The binder covers a surface of bacterial hydroxymethylpyrimidine kinase where a helix meets several strands and their adjoining loops. It is a 66-residue minibinder that reaches this surface mainly through its first helix.

Target sequence: MDVHPSAGKKGNRMQGRVLIIAGSDSGGGAGIQADLKTVTALGGHAATALAALTAQNTLGVQGVLPVPLDFIRLQMRMVLEDIGADALKTGMLATREVIETVADEITTSAPGVPLVVDPVMVAKGGYRLLEDAATEALIERLAPLATVLTPNVPEAEVLVGHAPARPRGPRRRRPRLTRPGAPRRC

Starting binder: SDTVEASAGSGPRTFIIRGPVSIRSMLLLLALVSAIQKDDPELIEELIRQVEEIDPDVEIELRRRR

All structures and effects on binding described here are computed rather than measured. Each mutant is built on, and compared with, the baseline, meaning the best design so far.

Once Q37K is made, the predicted interaction with the target is undermined. Binder Gln37, in the first helix, hydrogen-bonds to the backbone of target Gly29 and rests against Ala30. Lysine may fit this loop less well than a neutral amide, but the mutant cannot be placed reliably.

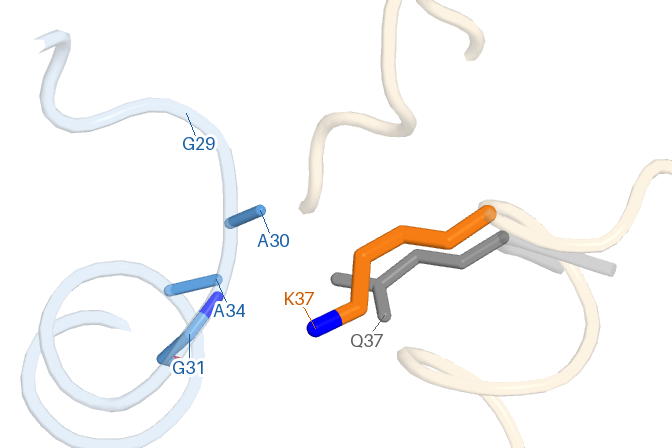
Q37K beside target Gly29, Ala30 and Gly31, with the old side chain gray, the new one orange and target residues blue. Throughout, dashed lines are the polar contacts of just the one model drawn; the text follows the consensus of the predictions, so the two can differ.

The predicted affinity conferred by R24M+A31R+L43Y trails that of the baseline. Binder Arg24 has no consistent contact, Ala31 grazes target Val116, Val148 and Thr150, and Leu43 lies against Thr150. Larger residues at 31 and 43 could crowd this patch, though the mutant's position is uncertain and no mutation is isolated.

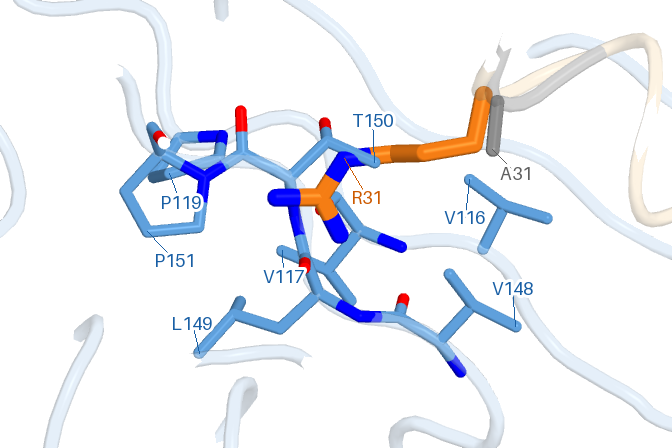
A31R, laid onto the baseline pose, near target Val116, Val148 and Thr150.

Introduced into this binder, S34R+E42A is a predicted setback. Binder Ser34 hydrogen-bonds to target Lys89 and Asp118, while Glu42 makes no lasting contact. Replacing the small hydroxyl side chain is the likelier cause, but no dependable complex emerges to check this.

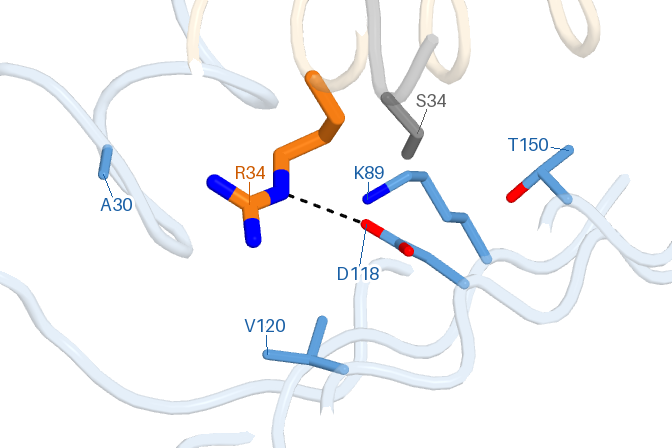
S34R near target Lys89, Asp118 and Thr150.

With R24K, the mutant is predicted to bind about as tightly as the baseline. Neither side chain engages the target steadily, and the positive charge is conserved. New contacts from binder Met26 to target Val39 and binder Leu30 to target Asp35 bring no clear benefit, and the baseline stands.

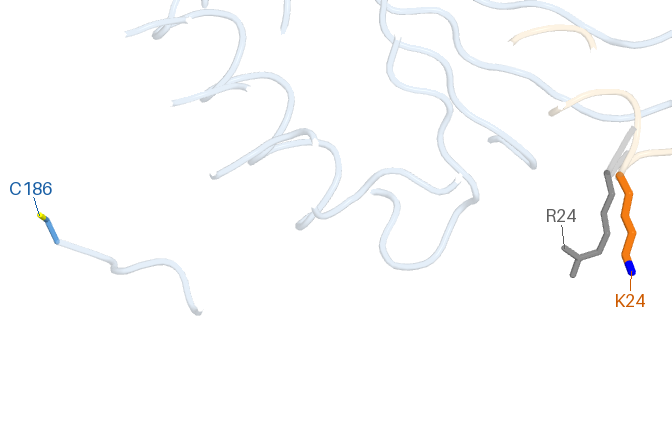
R24K with target Cys186.

Once E5Y+F15Y+Q50H is made, the modelled interaction weakens. Binder Glu5 and Phe15, both in strands, only brush target Ala41 and Thr38 respectively, and Gln50 in the second helix leans on target Pro183. The mutant's placement is unresolved, and these peripheral contacts do not explain the loss.

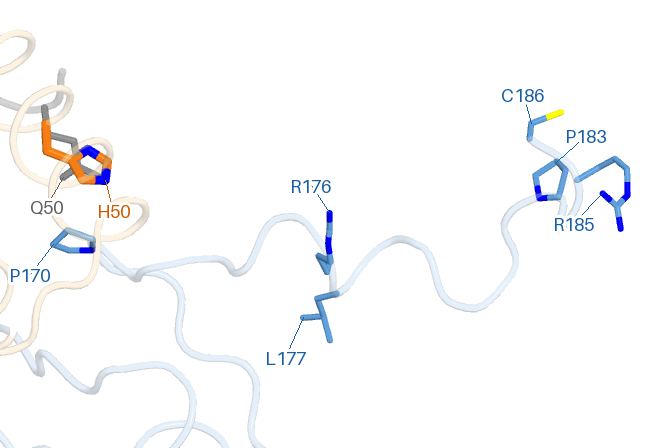
Q50H near target Pro183, Arg185 and Cys186.

The affinity computed for L29W+K38S+I54D falls far below the baseline's. Binder Leu29 sits against target Leu42, and Ile54 has no regular partner. Binder Lys38 forms salt bridges with target Asp118 and Glu155, which serine cannot replace. Losing them is a plausible cause, although the mutations come together and yield no trustworthy pose.

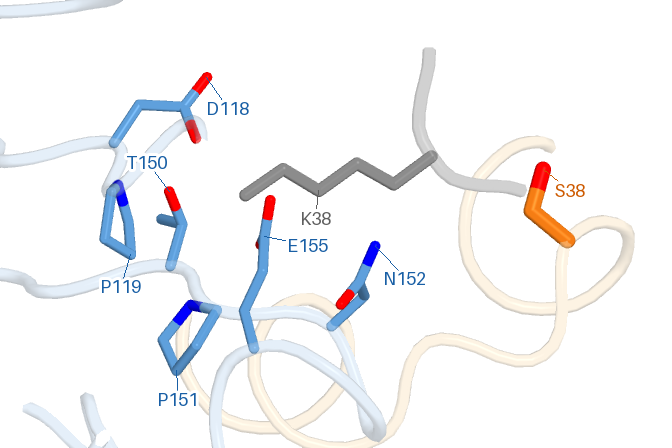
K38S, laid onto the baseline pose, near target Asp118, Asn152 and Glu155.

L30P+K38R is a large setback for predicted binding. Binder Leu30 nestles against target Val18 and Val39, and proline there would probably distort the helix. Arginine keeps the charge of binder Lys38 but changes its shape. With no reliable model of the complex, the two effects cannot be separated.

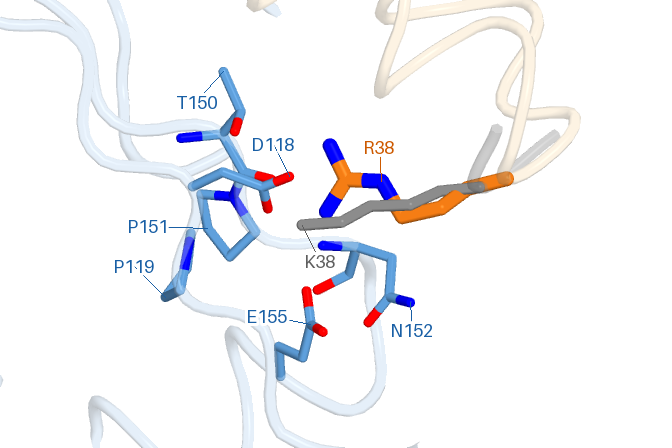
K38R, laid onto the baseline pose, near target Asp118, Thr150 and Glu155.

D40N yields a tighter predicted binder and becomes the baseline. Binder Asp40, in a loop, scarcely reaches target Pro151 and Asn152, whereas asparagine hydrogen-bonds to the Pro151 backbone. Its amide can donate a hydrogen bond where a carboxylate cannot, which probably helps. The binder shifts, settling its Ala31 against target Val116 and Val148 and its Ser34 against target Thr150, while its Gln37 leaves target Ala30.

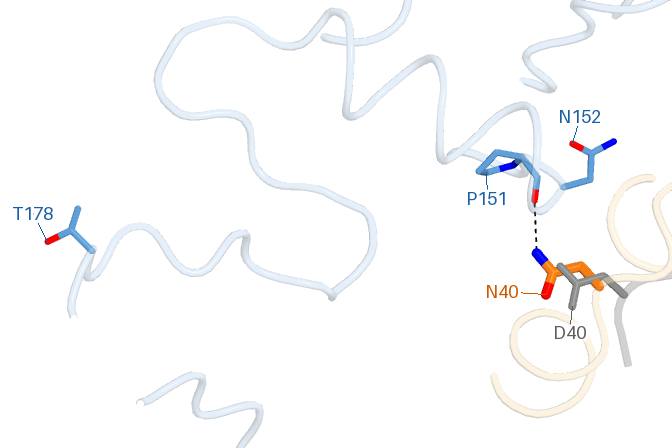
D40N beside target Pro151 and Asn152.

Once R18H+V33D is made, the predicted interaction is strengthened, and both mutations are carried forward. Binder position 18 lacks a steady contact before and after. Binder Asp33 keeps valine's contact with target Thr38 and adds a hydrogen bond to it, perhaps offsetting the like charge of nearby target Asp35. The pose moves again: binder Ser34 trades its hydrogen bonds to target Lys89 and Asp118 for one to Thr150, and binder Leu30 loses its backbone bond to Lys89. Neither mutation can be credited alone.

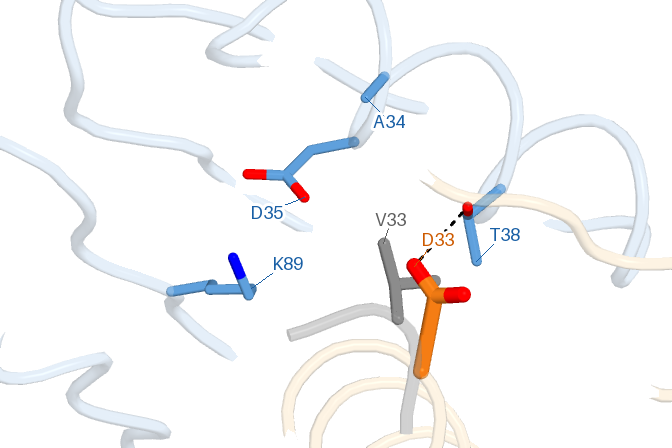
V33D near target Asp35, Thr38 and Lys89.

The affinity expected from M26I lies far below that of the baseline. Binder Met26 contacts the hydrophobic Val18 and Leu42 of the target. Branched isoleucine may adapt less readily than flexible methionine in this particular background, but the mutant has no well-defined position.

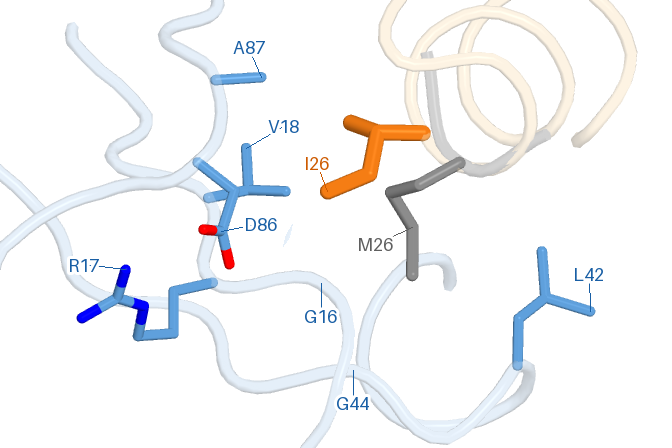
M26I near target Gly16, Val18 and Leu42.

Introduced into the same baseline, L30K sharply impairs modelled binding. Binder Leu30 rests on target Val18, and the mutant fails to dock convincingly. Lysine would bring a charge among nonpolar residues and near target Lys89, both likely penalties.

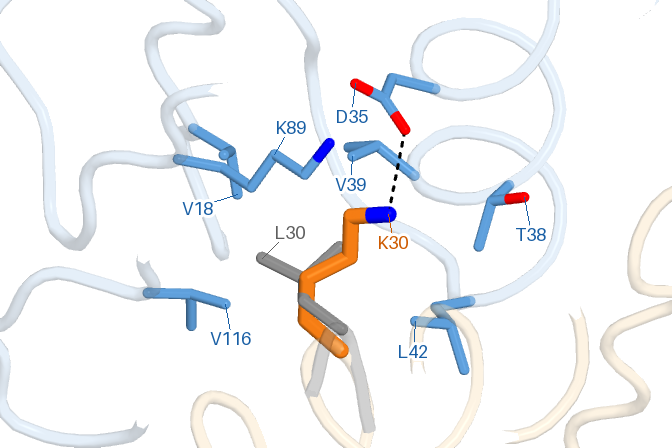
L30K among target Val18, Asp35, Val39 and Lys89.

With A6I, the mutant is predicted to bind more tightly and replaces the baseline. Binder Ala6, in the first strand, touches only target Leu42, while isoleucine spans Thr38, Ala41 and Leu42. The larger nonpolar side chain appears to cover this helix face better, and binder Ala8 gains contact with target Ala34 and Lys37.

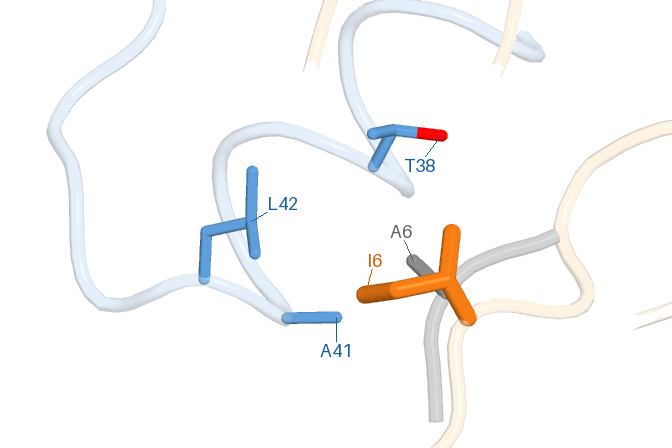
A6I against target Thr38, Ala41 and Leu42.

Once P20R+A31M is made, the computed interaction is severely undermined. Binder loop position 20 has no stable contact in either form. Binder Met31 keeps alanine's contact with target Val116 but exchanges Val148 for Leu149. The pose shifts, breaking the backbone hydrogen bond between binder Ser10 and target Gly29 and separating binder Leu27 from target Pro114. Methionine may be too large here, though losing proline could also matter.

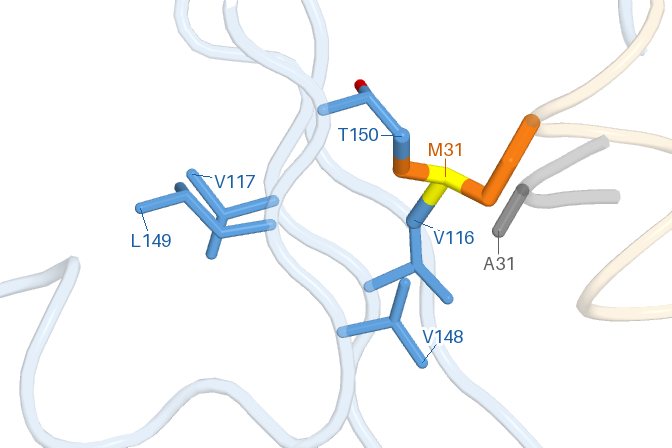
A31M near target Val116, Val148 and Leu149.

The predicted affinity conferred by S34R, now alone, trails the baseline's. Binder Arg34 gains a salt bridge to target Asp118, but gives up serine's hydrogen bond to Thr150 and presses against the like-charged Lys89. The costs seem to outweigh the new ion pair.

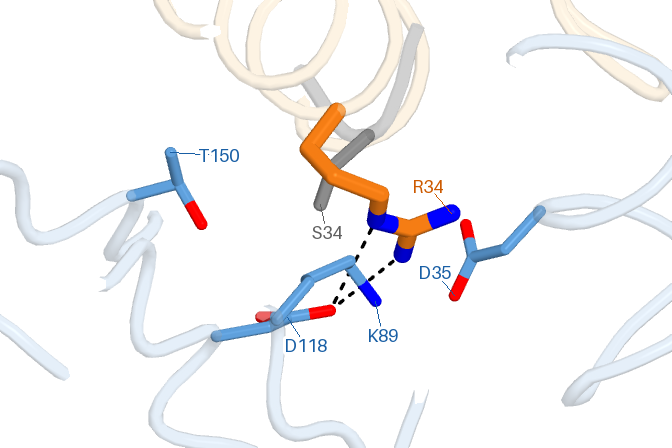
S34R among target Lys89, Asp118 and Thr150.

Introduced together, M26I+L30M+Q50R improves predicted binding and sets a new baseline. Binder Ile26 retains target Val18 and Leu42 and adds Gly16. Binder Met30 lies along target Asp35, Thr38 and Val39, where leucine met Val18, and Arg50 just skims target Val148. Binder Ser10 and Leu27 also gain packing against target Gly29 and Ala87 respectively. Since M26I alone was strongly unfavorable, its effect evidently depends on context, perhaps on Met30 one helical turn away, although Arg50 and the intervening A6I could contribute.

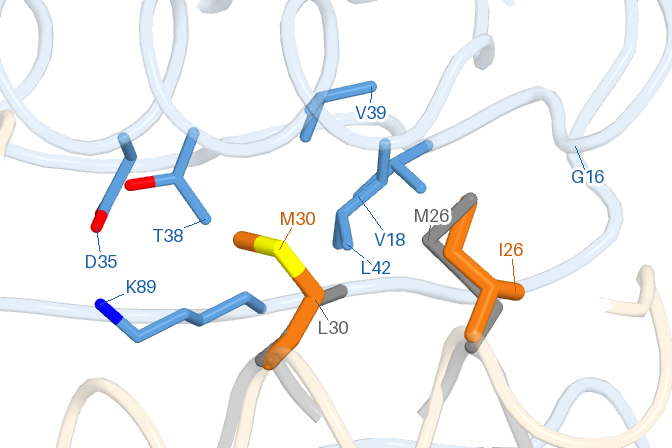
L30M and M26I near target Gly16, Val18, Asp35, Thr38, Val39 and Leu42.

S34Y produces a much looser predicted binder. Binder Ser34 both touches and hydrogen-bonds to target Thr150. Tyrosine keeps a hydroxyl but carries it on a bulky ring, and no credible arrangement is found. As with arginine, size is a likely problem.

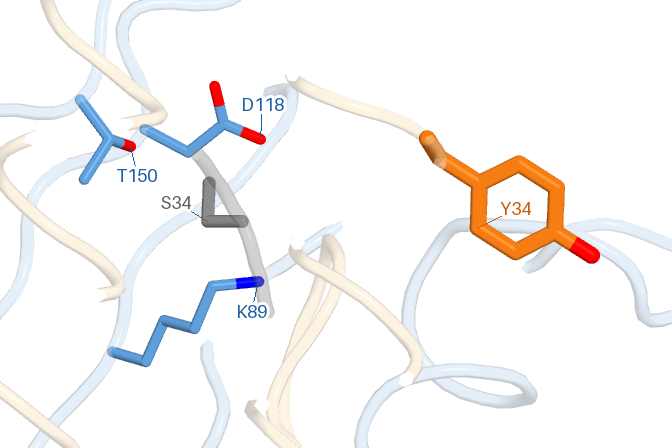
S34Y, laid onto the baseline pose, near target Lys89, Asp118 and Thr150.

Once K38Q+L43M+L47M is made, the modelled interaction deteriorates greatly. Binder Leu43 contacts target Thr150, and Leu47 is at the edge of target Val148. Neutral glutamine cannot reproduce the salt bridges from binder Lys38 to target Asp118 and Glu155. That is the most obvious liability, but it is not isolated and the mutant's pose is uncertain.

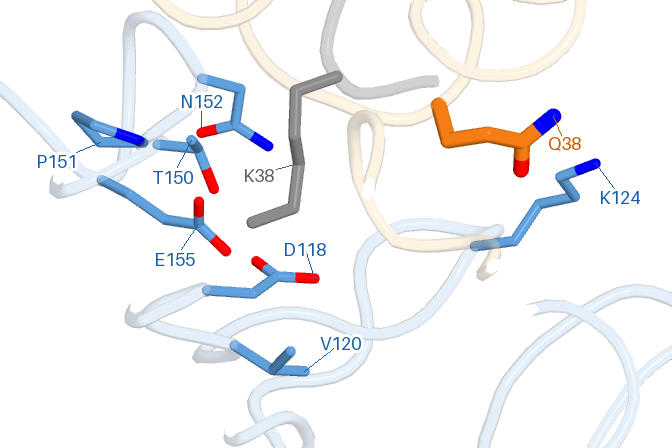
K38Q, laid onto the baseline pose, near target Asp118, Asn152 and Glu155.

The predicted affinity conferred by E5A+I26Y+M30L falls well short of the baseline's, a large loss. Binder position 5 remains marginal to target Ala41. Binder Tyr26 loses target Val18 and reaches Gly44, while binder Leu30 returns to Val18, abandoning Asp35, Thr38 and Val39. The pose shifts and binder Leu27 parts from target Ala87. The result fits a need for matched side chains at 26 and 30, without proving it.

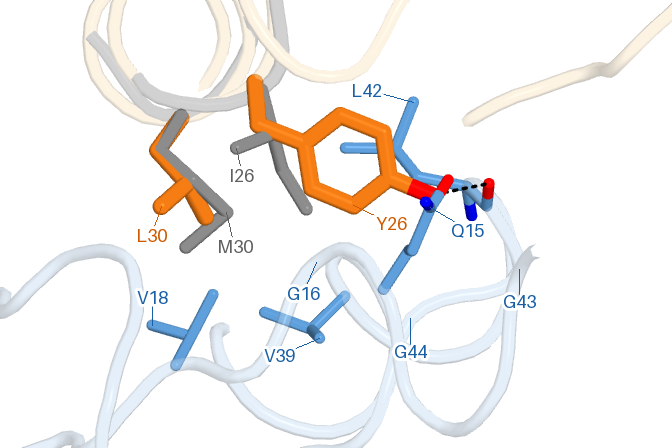
I26Y and M30L near target Gly16, Val18, Val39, Leu42 and Gly44.

The best design overall combines A6I+R18H+M26I+L30M+V33D+D40N+Q50R. It has a confidently modelled interface and is predicted to bind far better than the starting binder.

Final binder: SDTVEISAGSGPRTFIIHGPVSIRSILLLMALDSAIQKDNPELIEELIRRVEEIDPDVEIELRRRR

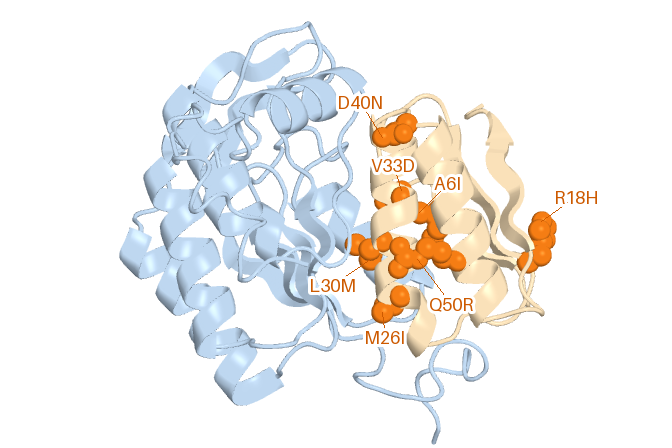
The final complex, with the target pale blue, the binder pale orange and side chains that differ from the start as orange spheres.

Against this target, the predictions favor a nonpolar, mainly aliphatic face next to a set of polar contacts. Binder Ile6, Ile26, Leu29 and Met30 cover the target helix around Thr38, Val39 and Leu42, while binder Leu27 and the small Ala31 meet the strand bearing target Val116. Positions 26 and 30 are best chosen together.

On the polar side, the predictions favor a small serine at binder position 34 and an amide at 40, hydrogen-bonding to target Thr150 and the Pro151 backbone respectively. They also favor Asp33 beside target Thr38 and Lys38 facing target Asp118 and Glu155, though neither position is tested alone. The changes to avoid are bulk at binder position 34 and lysine at 30 or 37. On the weaker evidence of combined mutations, so are large residues at 31, tyrosine at 26, proline at 30 and replacement of Lys38.